# Nanobody variants against TsaE

The target is the tRNA threonylcarbamoyladenosine biosynthesis protein TsaE from Bacteroidota.

Target sequence: MITIELQTIAAIEDVARQIISATKGKNIICFYGTMGAGKTTLIRAICKVLGVADVVTSPTFALVNEYTSANGTPIYHFDFYRIKRINEVYDFGYEEYFYNPDALCLVEWPELIEQILPIDGVTNIHINVNTDGSRTLQISA

Starting nanobody, numbered sequentially along the chain: EVQLVESGGGLVQTGDSLRLSCAASGSDIDLREMAWFRQAPGKQRELVARVIPGGYTDYADFAKVRFTISRDTAKQTVYLQMSSLRPEDTAVYYCAVASGAEAYWGQGTQVTVSS

The predicted pose of the binder on its target:
């Protein structure tokens, strides 16, 4: 368990670097938090630090958006918010992403698909919104 | 609640074969990743083999040739067939099932391979 404080948005890239360091050797990062907690904002910061040139947005109608880091690493950004049935995940072929050791999967709303998460290679980040508007991140594997 | 019970361990000689069993209750194991891990004395727990929904299997490098994971849906049991055993395979072998943020683990079964 690692705890990181995000006092203001200005520190978000430093927090992203800490997350990248803390998650080395693991190919899936799951982001837990309420709507508006900053999951997509944090994912953008991580992608920026990894050298993704594209504008990073949450998937709208697809389950995944695909990017490439500066080093050529595939980055897959998932948002499961709108799934209605777990079968959509099976039909989409999620195993090609989650069991690809050469890629990084960044997952929003993982609580909707927890039954298909791998046993290992998963880092969980819980984003808690504090009363003053800062965030506390709890990182566990 | 999912419960996993490993069996089939024991003392064997180098070159022997052994089949480990993992009986599962409390959930349908066909819908989740099932895996075998092992932990040798003084070492960290390491993946041996896994099977995921859809039937794909994946093995650690040391296990690819000598070990086979399989699943019996009717018995809700996962097997690890081990052949050409070596002293370095001596470990406690654990069955695990995926369950969101944390896996469920069995109590483990000891495998000891004498030279």
């Amino acid at each position: 368990m690692i705890t990181i404080e995000l006092q203001t948005i200005a520190a978000i890239e430093d927090v992203a670097r800490q997350i990248i360091s803390a998650t080395k050797g693991k190919n899936i990062i799951c982001f837990y938090g309420t709507m508006g907690a900053g999951k997509t904002t944090l994912i953008r910061a991580i992608c920026k630090v990894l050298g993704v040139a594209d504008v990073v947005t949450s998937p709208t109608f697809a389950l995944v958006n695909e990017y490439t880091s500066a080093n050529g690493t595939p980055i897959y950004h998932f948002d499961f918010y709108r799934i209605k049935r777990i079968n959509e995940v099976y039909d989409f072929g999620y195993e090609e992403y989650f069991y690809n050791p050469d890629a990084l999967c960044l997952v929003e709303w993982p609580e909707l698909i927890e039954q298909i998460l791998p046993i290992d290679g998963v880092t969980n980040i819980h984003i808690n919104v504090n009363t003053d508007g800062s965030r506390t991140l709890q990182i566990s594997a | 609640e999912v419960q996993l019970v490993e069996s089939g361990g024991g003392l064997v000689q180098t070159g022997d074969s052994l089949r480990l069993s993992c009986a599962a209750s409390g959930s349908d194991i066909d819908l989740r990743e099932m895996a075998w891990f092992r932990q040798a004395p003084g070492k960290q727990r390491e993946l041996v083999a896994r099977v995921i929904p859809g039937g794909y299997t994946d093995y650690a490098d040391f296990a690819k040739v000598r070990f086979t994971i399989s699943r019996d849906t009717a018995k809700q049991t996962v097997y690890l067939q081990m052949s050409s055993l070596r002293p370095e395979d001596t470990a406690v072998y654990y069955c695990a099932v995926a369950s969101g943020a944390e896996a469920y683990w069995g109590q483990g079964t000891q495998v000891t391979v004498s030279s």

All structures here are computed, and every verdict on binding comes from prediction rather than measurement.

## The binder loops and the target surface

The first variant, S99Q, is predicted to bind worse than the starting design, which serves as the reference. Binder Ser99, in CDR3, has no consistent contact with the target, and with glutamine there the complex cannot be modelled with confidence. The contacts do not explain the loss.

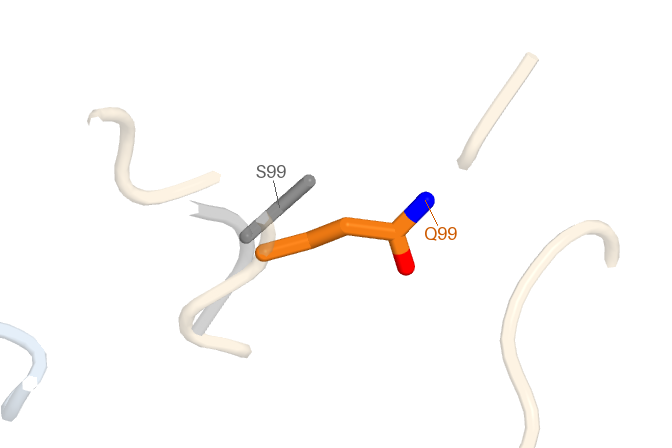
S99Q, with the old side chain in gray and the new one in orange; target residues, blue in the close-ups, are too distant to be drawn here. Only one of the repeated predictions is pictured each time, with dashes for its possible hydrogen bonds; the text follows the consensus of the predictions, so the two can differ.

E33D + I52M + V97M underperforms severely in silico and has no reliable pose. In the reference, Glu33 of CDR1 hydrogen-bonds to target Tyr99 and the Ile119 backbone while resting against Tyr99, Pro118 and Ile119. Binder Ile52, in CDR2, lies against target Glu95 and Tyr99, and Val97, in CDR3, only grazes Ile119. Aspartate may be too short to reach the partners of Glu33, although the other replacements could share the blame.

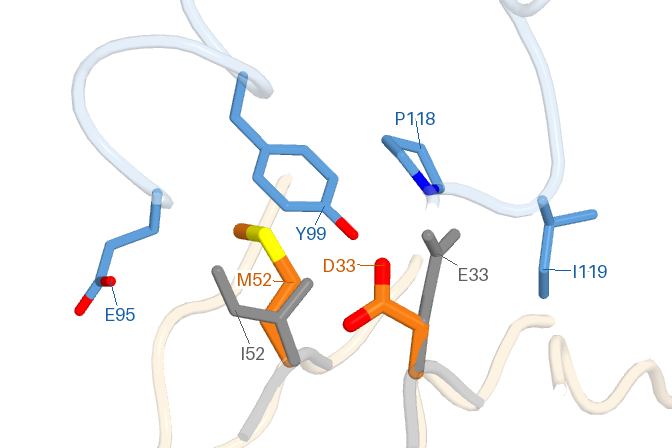
E33D and I52M laid onto the reference pose, with target Glu95, Tyr99, Pro118 and Ile119.

L31M + G100L + A103S is predicted to bind worse, again with an uncertain placement. Before the change, Leu31 of CDR1 brushes target Tyr90 and Gln115. In CDR3, Gly100 makes a backbone-to-backbone hydrogen bond with target Glu114, and Ala103 sits against Ile119. Glycine permits backbone angles that leucine disfavors, and serine brings polarity to a nonpolar contact, so either could contribute.

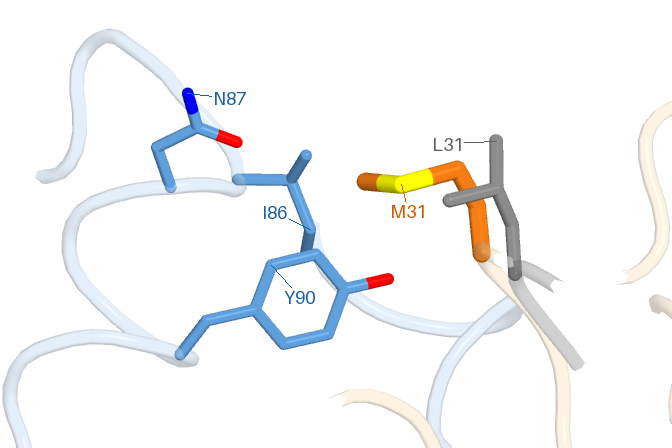
L31M with target Ile86, Asn87 and Tyr90.

P53R + V97G + G100Y also underperforms in silico. Binder Pro53, in CDR2, lightly touches target Tyr90 and Tyr94 in the reference, and Val97 is marginal to the interface. The variant gives no dependable pose. Like the previous one, it puts a large side chain at the position that bonds to target Glu114, but losing a rigid proline might also reshape CDR2.

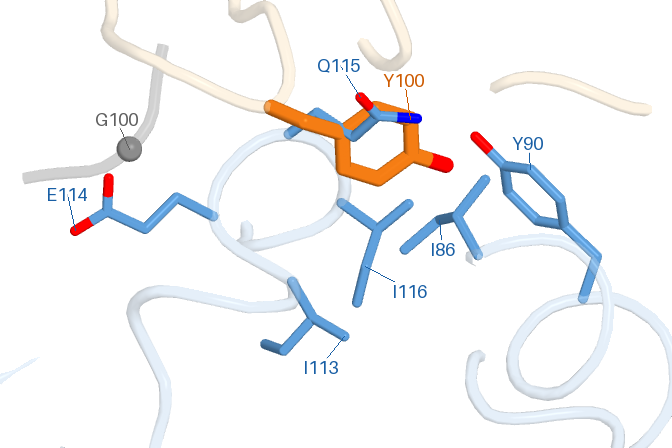
G100Y laid onto the reference pose, with target Ile86, Tyr90, Ile113, Glu114, Gln115 and Ile116.

The single replacement Y56E is predicted to bind worse. Tyr56, in CDR2, makes no persistent target contact, yet the glutamate variant cannot be placed reliably. Target Glu95 is nearby, so repulsion between the carboxylates is a plausible cause.

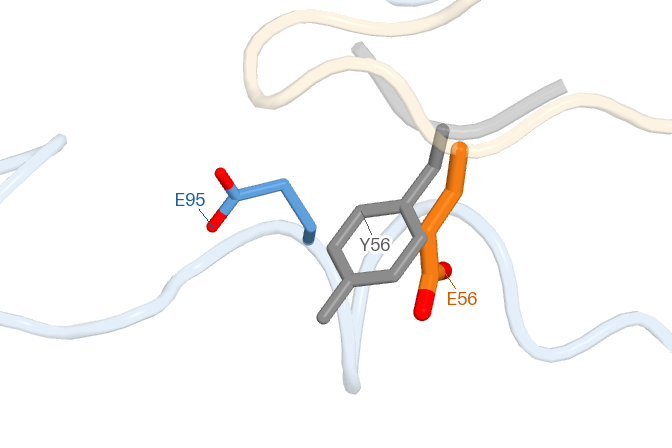
Y56E with target Glu95.

R50M + Y56N + G100R underperforms by a wide margin in silico, leaving the binding mode unresolved. Arg50 of CDR2 lies against target Tyr99 and forms a salt bridge with Asp120. Methionine could supply nonpolar contact but no charge. Since binder Tyr56 and the bonding Gly100 change too, the loss cannot be assigned to one site.

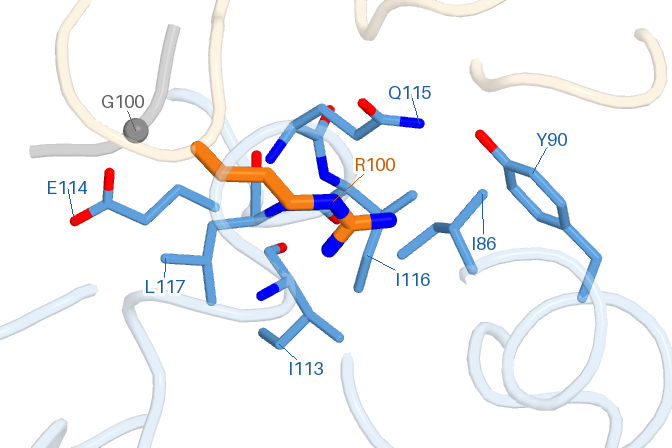
G100R laid onto the reference pose, with target Ile86, Tyr90, Ile113, Glu114, Gln115, Ile116 and Leu117.

I52L + S99Q + A101G is predicted to bind about as well as the reference, which remains the starting design. Binder Leu52 preserves the contacts of its isomer with target Glu95 and Tyr99, while Gln99 stays clear of the target. In CDR3, Gly101 skims target Leu117 as well as the Glu114 and Asn124 that alanine touched, and Ala103 loses its contact with Ile119. S99Q is unfavorable alone, so its effect either depends on context or is offset here.

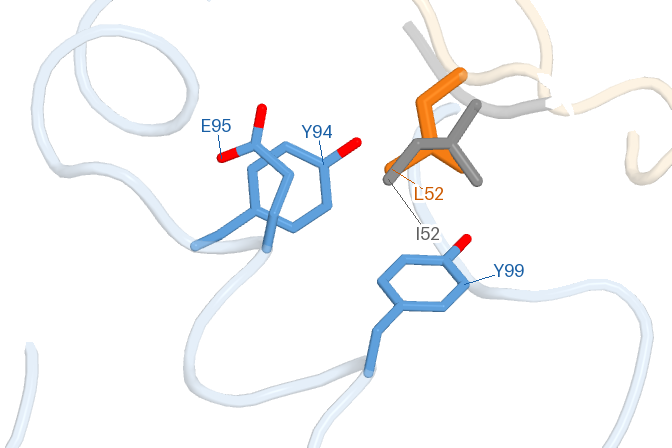
I52L with target Tyr94, Glu95 and Tyr99.

## CDR1 and CDR3 along target residues 114 to 124

L31T + A101G + A103G outperforms the starting design in silico and becomes the reference. Binder Thr31 keeps the light contacts of leucine with target Tyr90 and Gln115. Position 101 shifts from target Glu114 and Asn124 to graze Leu117, Pro118, Ile119 and Val122, while Gly103 touches Ile119 more lightly than alanine did.

Elsewhere, binder Arg32 settles against target Gln115, the Gly100 backbone gains a hydrogen bond to Asn124, and framework Phe37 leaves Asp120. The new glycines may let CDR3 fit the surface more comfortably, although this variant does not separate their effects from that of Thr31.

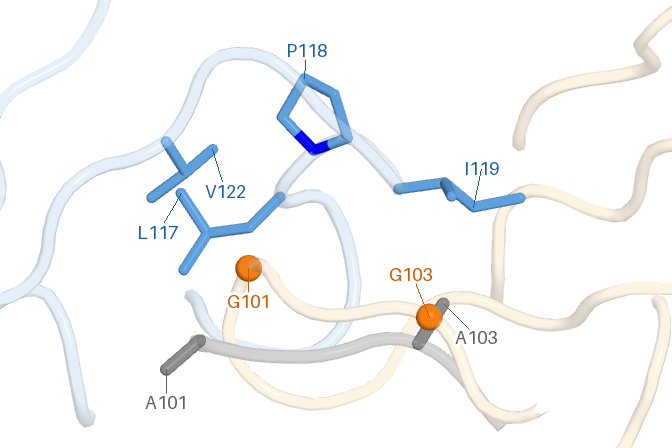
A101G and A103G, with the old binder laid onto the new pose, beside target Leu117, Pro118, Ile119 and Val122.

With R32Y, in CDR1, the nanobody is predicted to bind worse. Tyrosine lies against target Gln115 just as arginine does, and binder Thr31 and Ala96 gain contacts with Gln115 and Ile119, respectively. However, the salt bridge from binder Arg50 to target Asp120 disappears, as does the bond from Gly100 to Asn124. A positive charge may suit this site, near target Glu114, better than a neutral ring.

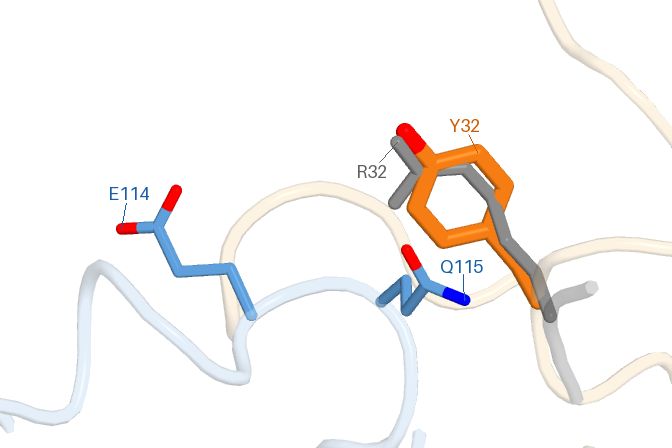
R32Y with target Glu114 and Gln115.

The reversion G101A underperforms in silico. Binder residue 101 withdraws from target Leu117, Pro118, Ile119 and Val122 and merely brushes Asn124. Binder Ala98 loses its contact with target Ile119, and Gly100 its bond to Asn124, although the Thr31 backbone gains a bond to Tyr90. This isolates a benefit of Gly101 in the present background, perhaps because even a methyl group alters how the loop lies.

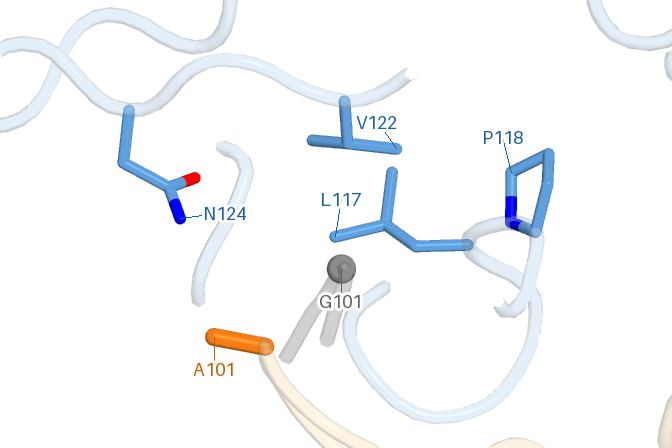
G101A with target Leu117, Pro118, Val122 and Asn124.

## Around target Tyr99 and Ile119

R50G is predicted to bind much worse and yields no trustworthy pose. Glycine removes both the surface that binder Arg50 presents to target Tyr99 and the charge that pairs with Asp120. The arginine evidently matters in the model, but the result does not say which role matters more.

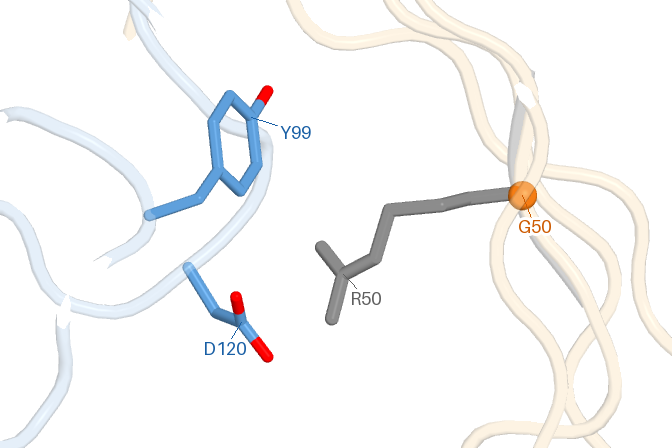
R50G laid onto the reference pose, with target Tyr99 and Asp120.

In silico, R32F + E33R + G100Y underperforms heavily, with no well-defined complex. It alters the binder residues that contact target Gln115, bond to Tyr99 and the Ile119 backbone, and bond to Asn124, respectively. Arginine at position 33 reverses the charge and cannot accept hydrogen bonds as glutamate does, a likely cost among several.

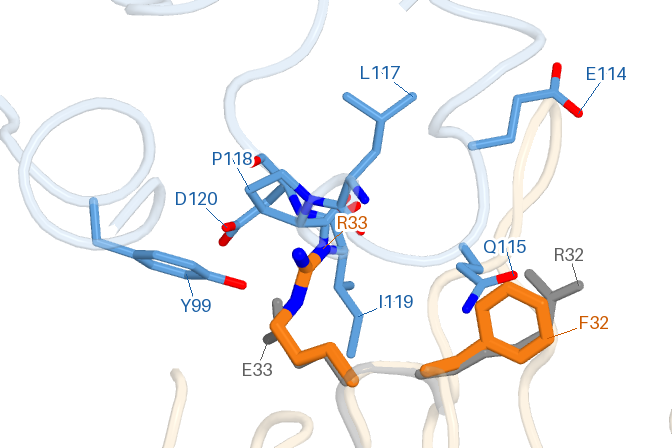
E33R and R32F laid onto the reference pose, with target Tyr99, Glu114, Gln115, Leu117, Pro118, Ile119 and Asp120.

M34T, in CDR1, is predicted to bind much better and is carried forward as the reference. Methionine and threonine both make only glancing contact with target Ile119, so the gain appears to be indirect. Binder Arg32 now forms a salt bridge with target Glu114, the Pro53 backbone hydrogen-bonds to Tyr94, and Ala96 meets Ile119. Position 34 usually faces the nanobody core, where a shorter, branched side chain could reposition the loops.

Some contacts are given up: binder Phe37 with target Ile119, Gly100 with Asn124, and the salt bridge from Arg50 to Asp120. That bridge is therefore not required for a favorable prediction.

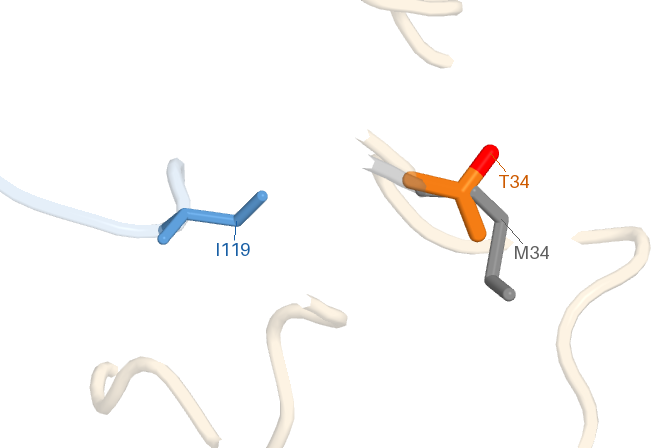
M34T with target Ile119.

E33I underperforms the new reference sharply in silico, and its pose is uncertain. Isoleucine could offer nonpolar surface to target Tyr99 and Ile119, but its side chain cannot make the hydrogen bonds of binder Glu33. Together with the aspartate and arginine variants, this single replacement suggests that the site needs an acceptor with the reach of glutamate.

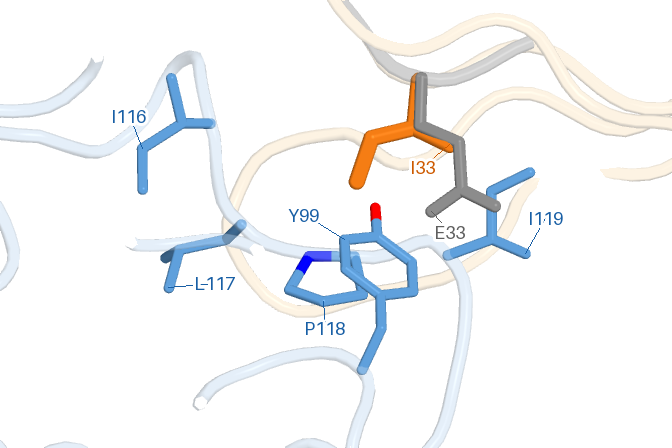
E33I laid onto the reference pose, with target Tyr99, Ile116, Leu117, Pro118 and Ile119.

A35Y is likewise predicted to bind far worse. Binder Ala35, at the end of CDR1, only just reaches target Ile119, and the tyrosine variant has no convincing pose. A large ring probably crowds the space that Ile119 occupies against the nanobody.

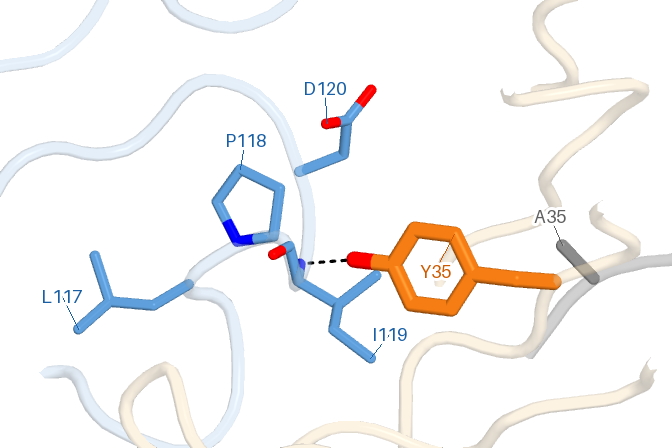
A35Y with target Leu117, Pro118, Ile119 and Asp120.

## CDR2 beside target Tyr90 and Tyr94

P53L + G54F + V97Y underperforms greatly in silico. Binder Pro53 bonds through its backbone to target Tyr94 and rests on Ile116, whereas Leu53 lies against Tyr90 instead. Phe54 also presses on target Tyr90, which glycine only skimmed, and Tyr97 remains as marginal to Ile119 as valine.

Binder Glu33 and Phe37 regain contacts with target Pro118 and Ile119, and the bridge from Arg50 to Asp120 returns. Yet binder Arg32 and Gly100 both lose their bonds to target Glu114. The added bulk may tilt the nanobody away from Glu114, a cost that the new nonpolar contacts do not appear to repay.

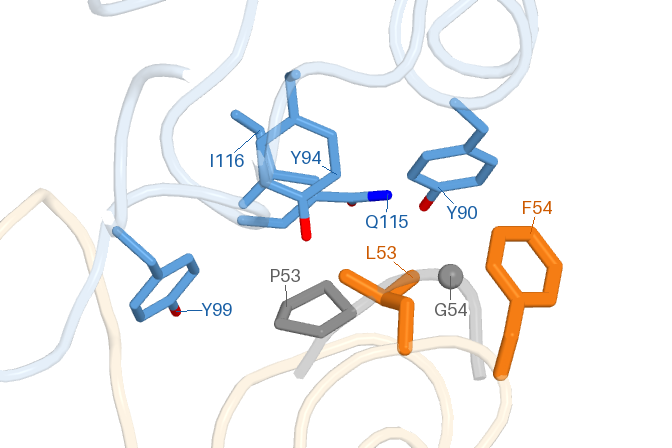
P53L and G54F with target Tyr90, Tyr94, Tyr99, Gln115 and Ile116.

## What the TsaE surface favors

The best design carries L31T + M34T + A101G + A103G. It has a confidently modelled interface and is predicted to bind much better than the starting nanobody.

Final sequence: EVQLVESGGGLVQTGDSLRLSCAASGSDIDTRETAWFRQAPGKQRELVARVIPGGYTDYADFAKVRFTISRDTAKQTVYLQMSSLRPEDTAVYYCAVASGGEGYWGQGTQVTVSS

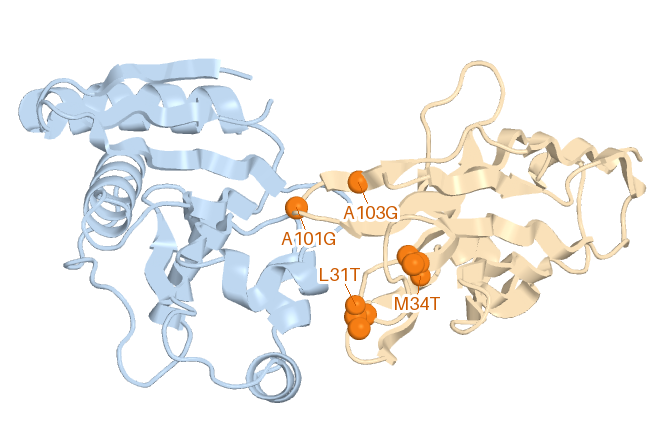
The final complex, with the target in pale blue, the binder in pale orange and the side chains that differ from the start as orange spheres.

The predictions favor a binder that surrounds target Ile119 with small residues and an aromatic ring. Binder Ala96, Ala98 and framework Trp105 lie against it, Gly103 bonds backbone to backbone with it, and Ala35 leaves it room. Glutamate at binder position 33 links the Ile119 backbone to target Tyr99, which is also covered by the long side chain of Arg50 and the aliphatic Ile52.

Around this center, the models favor a positive Arg32 facing target Glu114 and Gln115, with the Gly100 backbone also bonding to Glu114. Binder Pro53 meets target Tyr94 and Ile116, and the uncharged Tyr56 rests against Glu95. Thr34 and Gly101 each help, apparently by adjusting how the loops sit.

The predictions disfavor removing the side chain at binder position 50, losing the carboxylate at 33, or placing a tyrosine at 32 or 35 or a glutamate at 56. Large residues at 53, 54 and 100 also fare poorly, although they appear only in combination with other replacements.